Interviewer: What is the most distinctive residue at this site?

Designer: A leucine in a loop near the end of the target, an acyl-CoA thioesterase from Bacteroidia. It offers both a greasy side chain and a backbone available for hydrogen bonding. Every structure and change in binding discussed here is predicted by computer, and none is measured.

Interviewer: The target's sequence is: MRKRKSLMDKAALVSRTNVRIRFSETDAMGIVWHGNYARFFEDGREAFGHEFGLDYMSVRNEGYTIPVVEMTCSYRKSLTFGEEITVVTGLVPCEAAKIQFEYAIYRASDNELMASGSTVQVFLDLEGQLQLVCPGFYQQWKRKWNII

The starting minibinder, 69 residues long, is: SNFTLDVTQFDDGSPAAAAKARMSGRQMLRLVNKADRINKRFRREKLPVEEYAALVRAAVREVLDTPDQ

Modelled complex:
Amino acid sequence: MRKRKSLMDKAALVSRTNVRIRFSETDAMGIVWHGNYARFFEDGREAFGHEFGLDYMSVRNEGYTIPVVEMTCSYRKSLTFGEEITVVTGLVPCEAAKIQFEYAIYRASDNELMASGSTVQVFLDLEGQLQLVCPGFYQQWKRKWNII
Amino acid sequence: SNFTLDVTQFDDGSPAAAAKARMSGRQMLRLVNKADRINKRFRREKLPVEEYAALVRAAVREVLDTPDQ
Repeated sequence: MRKRKSLMDKAALVSRTNVRIRFSETDAMGIVWHGNYARFFEDGREAFGHEFGLDYMSVRNEGYTIPVVEMTCSYRKSLTFGEEITVVTGLVPCEAAKIQFEYAIYRASDNELMASGSTVQVFLDLEGQLQLVCPGFYQQWKRKWNII
Repeated sequence: SNFTLDVTQFDDGSPAAAAKARMSGRQMLRLVNKADRINKRFRREKLPVEEYAALVRAAVREVLDTPDQ
């Protein structure tokens, strides 16, 4: 499989947050288990949402949920417990009724790129119905941040 | 104004409760992407609402009839 090209250069808004690797996130050799990178992406989305007003509770208060329906991750270099990382989360704008995020995970000590990835979320209303047009609140949110 | 279409309400006479199963994440994303193209066409060509609705129903059918890989 060819490596997916990152779309971070296309991001309209970017958030950064620091996370310290916990022992529980590593295997017996002290290396971060690959499944925990999804958790780091989630930390990035949480920080992004709080910074720009697109957190889960804000979206739920508008009458929607935004489940992740696709995720990719490219593992470049191993992380170990006790290290600090910077999770960079960028929103890539699109007209479709979805939210496309790009992620880059840097080791804080030397700014080395350790992993990258992406997620896509869609909009469901509170009855679970898929939205095929961007919800009005999300269009307004994009205008607020000069994305559209 | 926003246009929302409830894909679970497209009942074409399909027979079973299992036919009402929720779409997978892959199916949802595929449909969202198809809908984006239909929505752009709707705006560009000023399609009648009935023609737009027919295109959306066809997209829903196509996605639901396509197995995940």

How do they meet?

Designer: That leucine is the target's Leu132. The binder's first helix lays Met28, Leu31, Val32 and Ala35 against it or nearby Leu130, and Asn39 hydrogen-bonds to its backbone. Further along the helix, Lys40 and Arg43 form salt bridges with the target's Glu95.

Interviewer: The first candidate carries the binder mutations D6L, G25L and V32W. How does it fare?

Designer: It comes out far behind the start in the prediction, with no reliable pose. Binder Val32 sits against the target's Ala97, Lys98 and Leu130, where tryptophan may be too bulky. Asp6 and Gly25 only graze the target, but their mutations could contribute too.

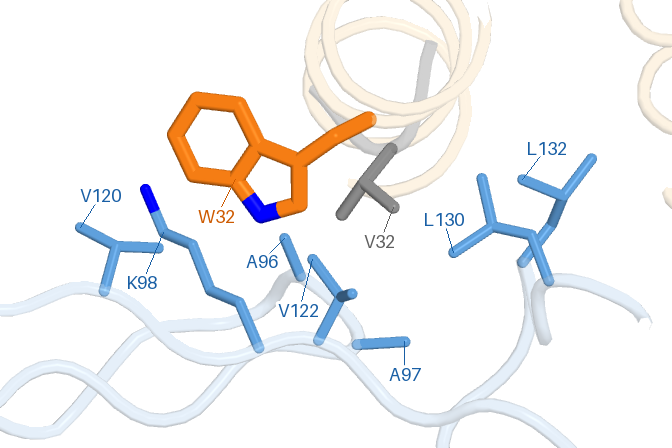
V32W near the target's Ala97, Lys98 and Leu130, with the old side chain gray, the new one orange and target residues blue. Each close-up shows one of several predicted models, with close polar atoms joined by dashes; a bond that most other predictions lack is treated as absent in the text.

Interviewer: What about F3L with R43P?

Designer: The prediction puts that pair behind. Binder Leu3 just brushes the target's Leu132, while proline at 43 gives up the salt bridge to Glu95. In this pose, little seems to make up for that loss.

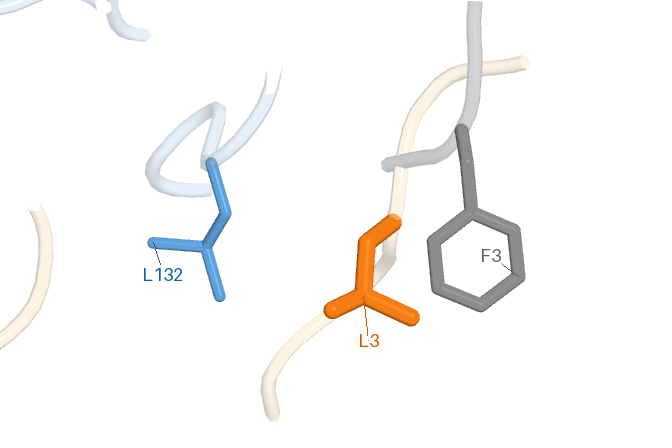
F3L beside the target's Leu132, with the old binder overlaid on the new pose.

Interviewer: And R43Y with Y52F?

Designer: Behind as well. Uncharged tyrosine cannot replace the salt bridge to the target's Glu95, and Phe52 in the binder's second helix loses a faint touch on Val133. Binder Asn39 also lets go of the Leu132 backbone, so several losses may add up.

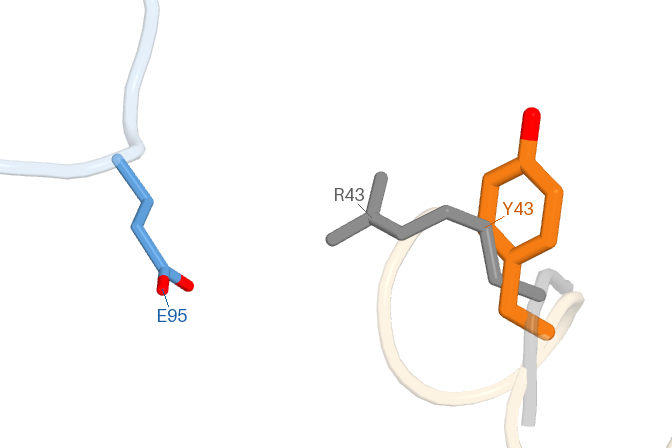
R43Y and the target's Glu95.

Interviewer: Suppose the mutations are L31M and Y52W.

Designer: The prediction comes out about level. Methionine, flexible and nonpolar, covers the target's Leu130 and Leu132 as leucine does, and binder Trp52 makes no lasting contact. The start remains the best design so far.

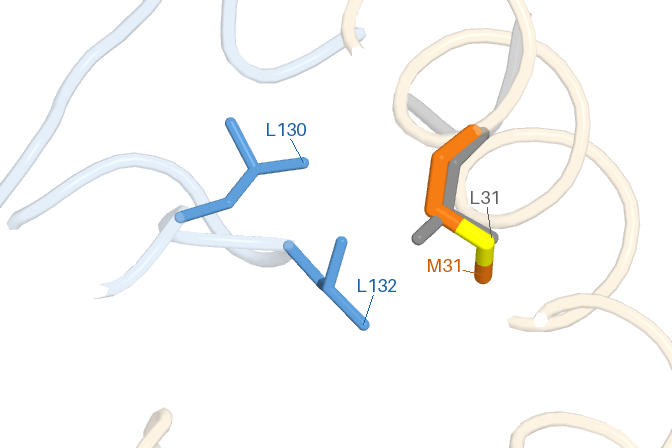
L31M with the target's Leu130 and Leu132.

Interviewer: What happens with M28A, D65E and P67E?

Designer: Essentially a tie. Even alanine at binder position 28 reaches the target's Leu130, suggesting that a long side chain is optional there. Positions 65 and 67 stay off the interface. The pose shifts, bringing binder Phe3 against the target's Leu124, without a net predicted gain.

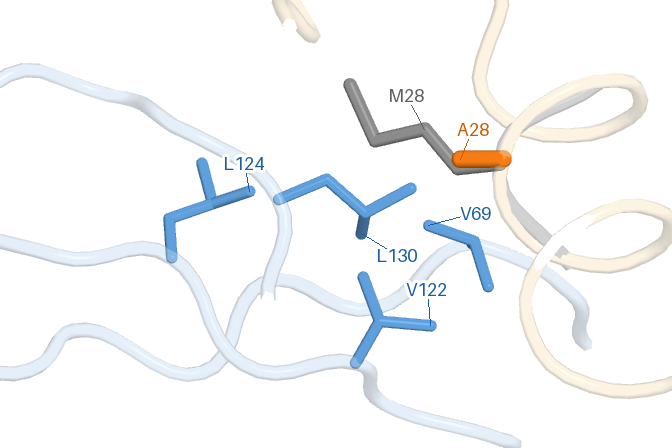
M28A among the target's Val122, Leu124 and Leu130.

Interviewer: How do F3D, M28Q and A35I compare?

Designer: They come out behind. Binder Gln28 adds contact with the target's Val122, and Ile35 still meets Leu132, but the pose moves and Asn39 loses its backbone hydrogen bond. Branched isoleucine may hold the helix away from the loop, though it is not tested alone. Asp3 makes no lasting contact.

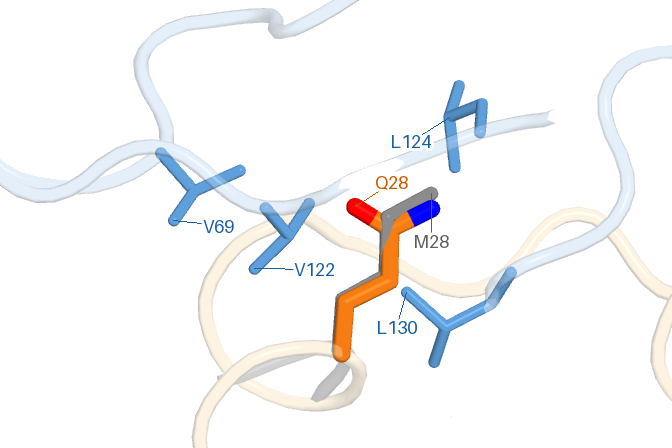
M28Q near the target's Val122 and Leu130.

Interviewer: Take L29K together with L31F.

Designer: That candidate falls far behind, and the prediction cannot place it with confidence. Binder Leu29 normally rests on the target's Glu70 and Val120, and Leu31 on Leu130 and Leu132. A charge in the first spot or a rigid ring in the second could spoil the fit.

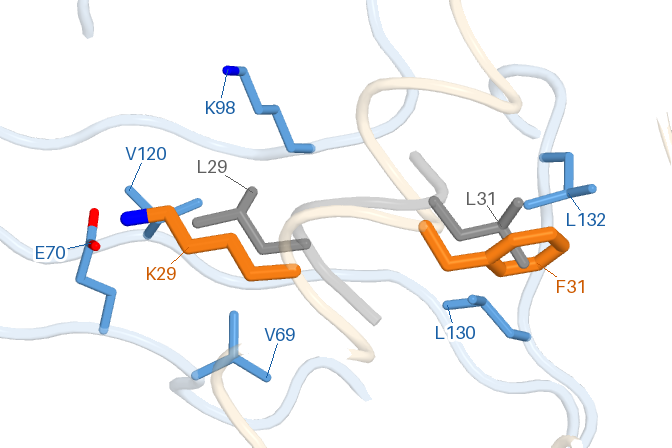
L29K and L31F overlaid on the earlier pose, near the target's Glu70, Val120, Leu130 and Leu132.

Interviewer: Where do F3W, T4S and M28K land?

Designer: About even with the start. Binder Lys28 lies against the target's Leu124 and Leu130, presumably using the hydrocarbon part of its side chain. Trp3 finds no steady partner, and Ser4 only skims the target's Val133.

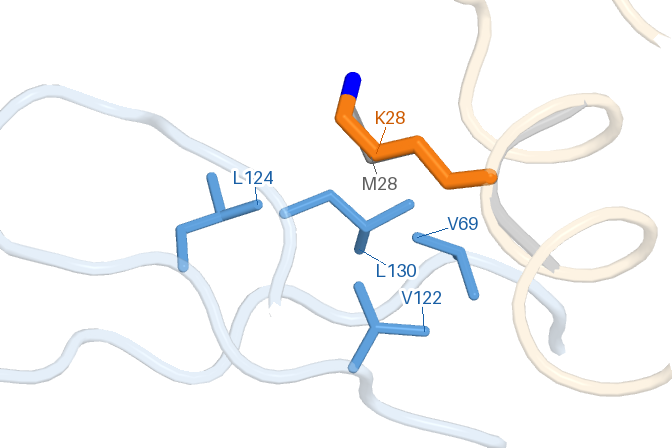
M28K with the target's Leu124 and Leu130.

Interviewer: What do you make of M28F, L31T and A35N?

Designer: Far behind in the prediction. Binder Phe28 spreads over the target's Val122, Leu124 and Leu130, and Asn35 bonds to the Leu132 backbone. But the shorter Thr31 no longer reaches Leu132, and binder Asp36 and Asn39 lose their hydrogen bonds to the target's backbone. Putting polar residues against a greasy patch may cost more than the new contacts return.

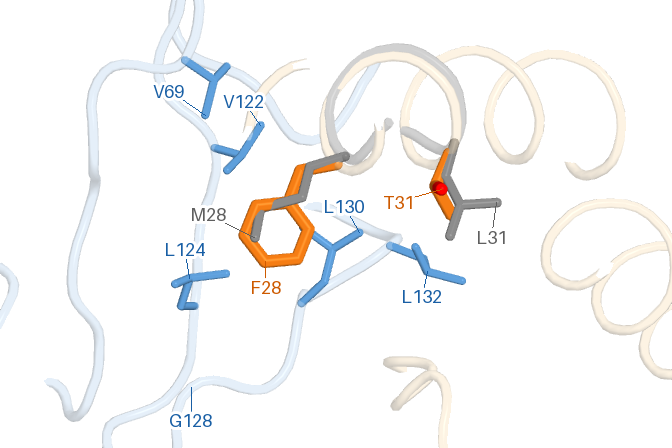
M28F and L31T near the target's Val122, Leu124, Leu130 and Leu132.

Interviewer: And V32Y with N39F?

Designer: It trails by a wide margin, with no trustworthy pose. An aromatic ring at binder position 32 again accompanies that result, which suggests limited room. Phenylalanine at 39 also lacks the amide that bonds to the target's Leu132 backbone.

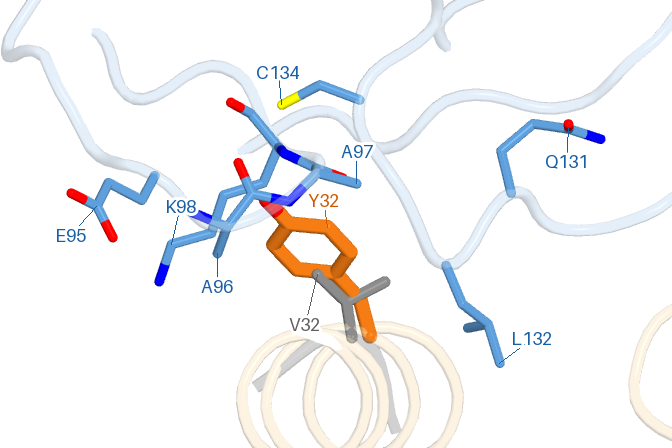
V32Y overlaid on the earlier pose, near the target's Ala96, Ala97 and Lys98.

Interviewer: How about M28I, L31M and K40E?

Designer: This one comes out behind. Binder Glu40 loses the salt bridge to the target's Glu95, as expected when an acid replaces a base. The pose also shifts: Ile28 touches the target's Val122 and Leu130, while Met31 keeps only Leu132. The charge reversal is a plausible cause, but it is not isolated.

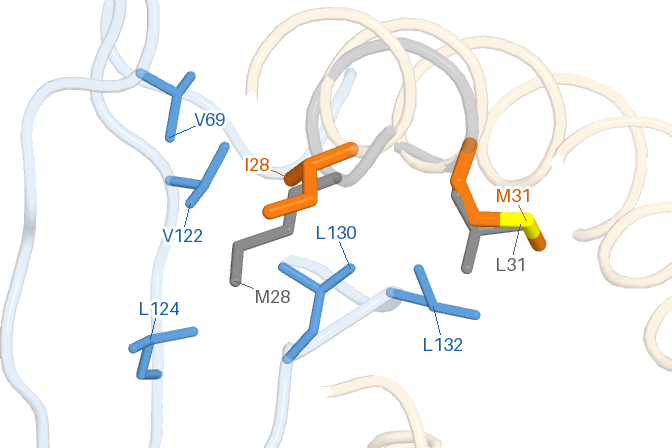
M28I and L31M beside the target's Val122, Leu130 and Leu132.

Interviewer: What does the prediction say about R22P, N39R and R43P?

Designer: They come out ahead, and this becomes the best design so far. Binder Arg39 trades the hydrogen bond to the target's Leu132 for the Glu95 salt bridge that position 43 gives up. The pose shifts, and the binder's second strand now pairs with the target, backbone to backbone: Ala17 with Leu132, and Ala19 with Leu130.

That pairing probably drives the gain. Pro22 makes no steady contact, but could stiffen the binder loop following the strand. No single mutation can take the credit.

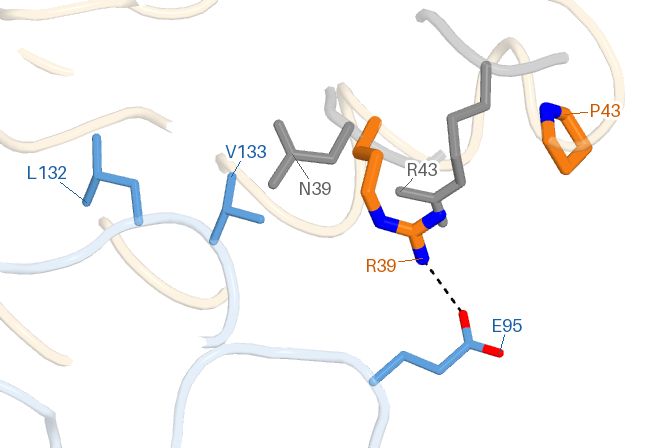
N39R and R43P near the target's Glu95 and Leu132.

Interviewer: Building on that design, what do A17L and V32L do?

Designer: They put it behind in the prediction. Binder Leu17 keeps the backbone bond, but its side chain meets the target's Val133 instead of Leu132. Leu32 reaches Val122 and Leu132, while binder Leu31 loses Leu130 and Ala35 loses Leu132. The larger side chains appear to displace their neighbors.

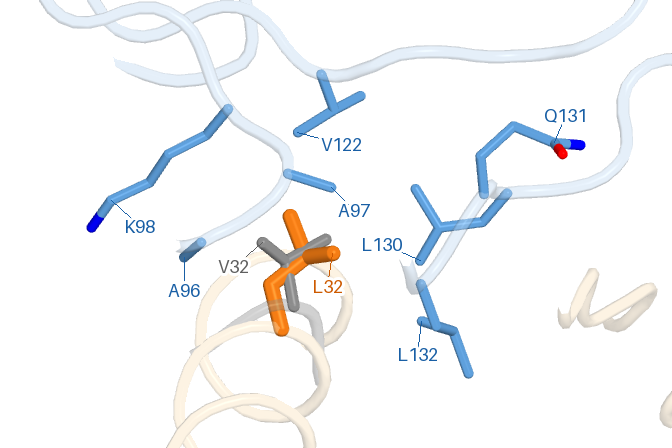
V32L among the target's Ala97, Val122, Leu130 and Leu132.

Interviewer: And A16L with M23L?

Designer: That pair comes out far behind. Binder Leu16 gains contact with the target's Leu132, and Leu23 touches Leu130 as methionine does. Yet the pose moves, and Ala17 and Ala19 lose their backbone pairing. New greasy contact seems a poor trade for it.

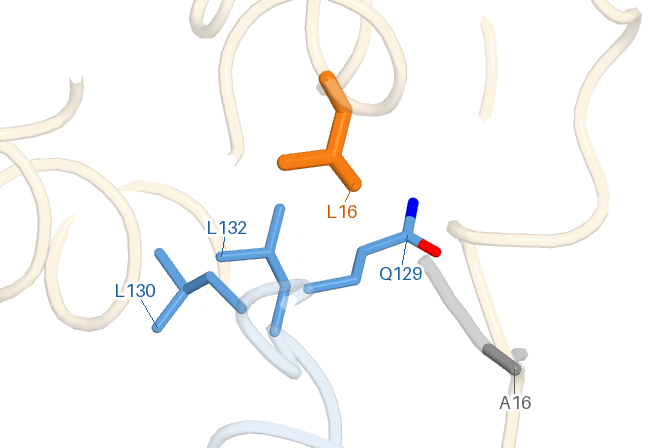
A16L near the target's Leu130 and Leu132, with the old binder overlaid on the new pose.

Interviewer: What follows from A17R, M23V and K40R?

Designer: A large step back in the prediction. Binder Arg40 preserves the salt bridge to the target's Glu95, but Arg17 comes away from Leu132 and the shorter Val23 from Leu130. Ala19 loses its backbone bond in the shifted pose, so the undone strand pairing is again a likely explanation.

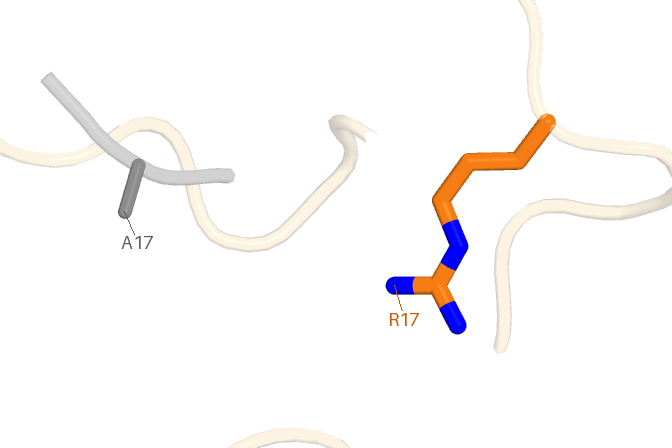
A17R, with the old binder overlaid on the new pose and no target residue near enough to draw.

Interviewer: How does P15V with R39N fare?

Designer: It comes out ahead and takes over as the best design so far. Restored binder Asn39 gives up the Glu95 salt bridge and regains the target's Leu132 backbone, while Asp36 recovers its bond to the Ala96 backbone. The strand pairing holds. Val15 only grazes the target's Val133, as proline does, but valine generally suits a strand better. Either mutation, or both, could be responsible.

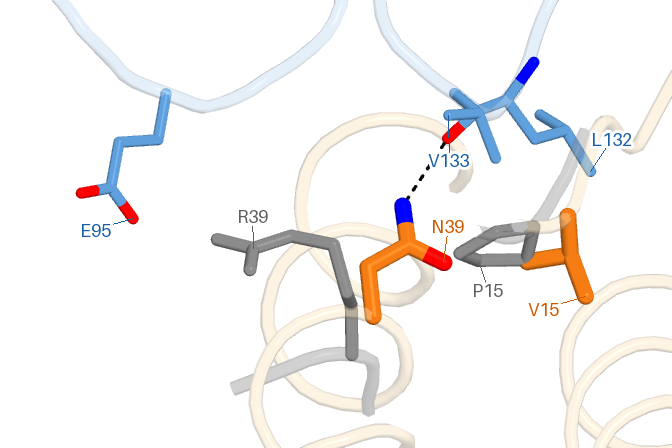
R39N and P15V near the target's Glu95, Leu132 and Val133.

Interviewer: From there, what about A18T, A19W and D36V?

Designer: The prediction places them far behind. Binder Thr18 adds a hydrogen bond to the target's Gln131, and Trp19 stays paired with Leu130. Val36 removes a like charge near Glu95, but its side chain cannot bond to the Ala96 backbone. Binder Lys20, Met23 and Ala35 also lose contacts, perhaps because tryptophan crowds the interface.

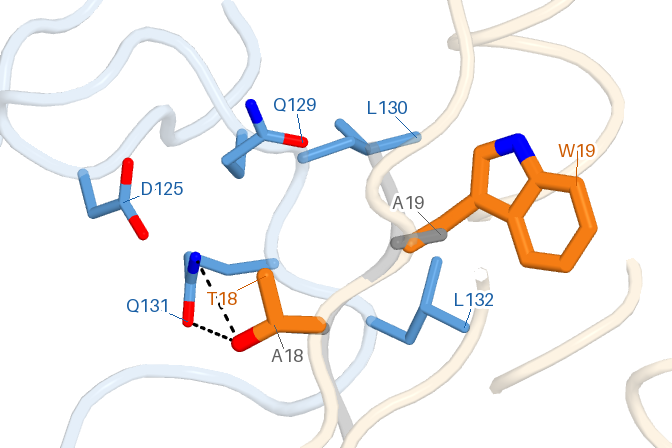
A18T and A19W along the target's Gln129, Leu130 and Gln131.

Interviewer: Consider A17R, R26W and K40H.

Designer: Also far behind. Binder Arg17 keeps its backbone bond to the target's Leu132 here, and Trp26 has no steady contact. His40 swaps the Glu95 salt bridge for a hydrogen bond, which may be weaker. These modest changes in contact do not explain so large a drop.

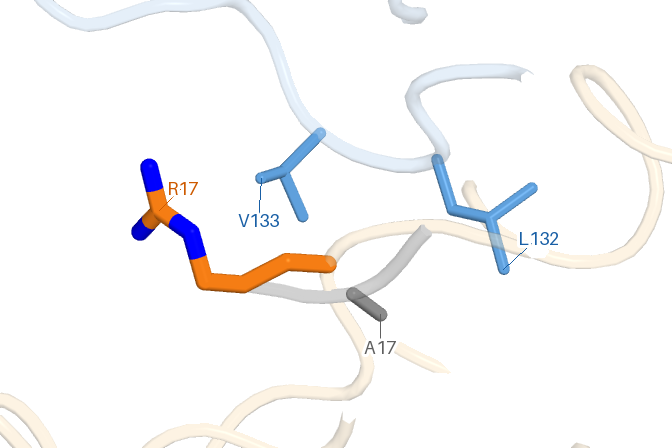
A17R beside the target's Leu132 and Val133.

Interviewer: And A19K, L29E and Y52I?

Designer: They come out a long way behind. Binder Lys19 loses the pairing with the target's Leu130. Glu29 gains a salt bridge to Lys98, but sits near the target's negative Glu70, which probably repels it. Ile52 no longer brushes Val133, and binder Lys20, Asp36 and Asn39 all lose hydrogen bonds to the target's backbone.

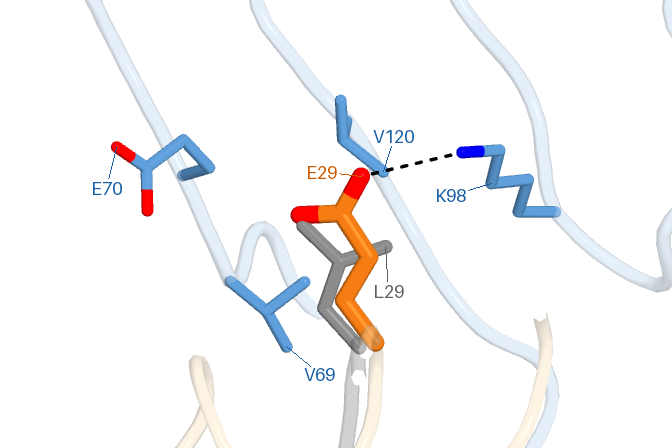
L29E among the target's Glu70, Lys98 and Val120.

Interviewer: Which design is best overall?

Designer: The one carrying P15V, R22P and R43P, with Asn39 back in place. It comes out far ahead of the start, with a confidently predicted interface. Its sequence is: SNFTLDVTQFDDGSVAAAAKAPMSGRQMLRLVNKADRINKRFPREKLPVEEYAALVRAAVREVLDTPDQ

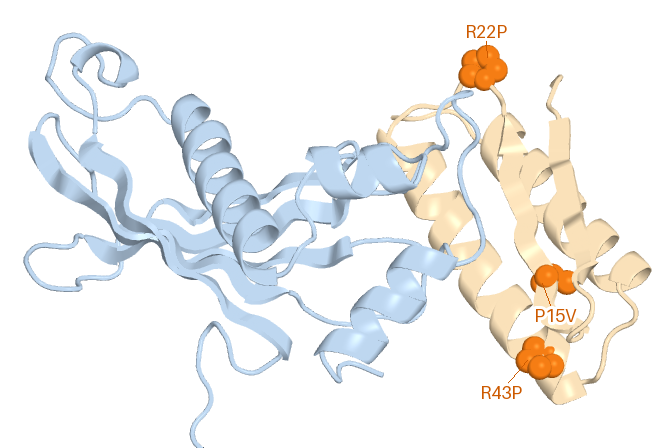
The final complex, with the target pale blue, the binder pale orange and side chains that differ from the start as orange spheres.

Interviewer: So what does this target want from a binder?

Designer: The predictions favor a strand and a helix holding the same target loop. On the binder's strand, Ala17 and Ala19 pair with the backbones of the target's Leu132 and Leu130, while Ala18 and Lys20 lie against Gln129. Every candidate that enlarges those pairing alanines falls behind.

On the helix, they favor nonpolar side chains of modest size: Leu29 against the target's Val120, leucine or perhaps methionine at 31, Val32 beside Ala97 and Leu130, and Ala35 against Leu132. Met23 in the preceding loop helps cover Leu130, and position 28 looks more forgiving.

Around that core, they favor binder Asn33 bonding to the target's Lys98, Asp36 and Asn39 bonding to its backbone, and a positive residue at 40 facing Glu95. They argue against aromatic rings at 32, charges at 29, an acid at 40, and extra contact gained at the expense of backbone pairing. Since the mutations all come in groups, each preference remains an inference.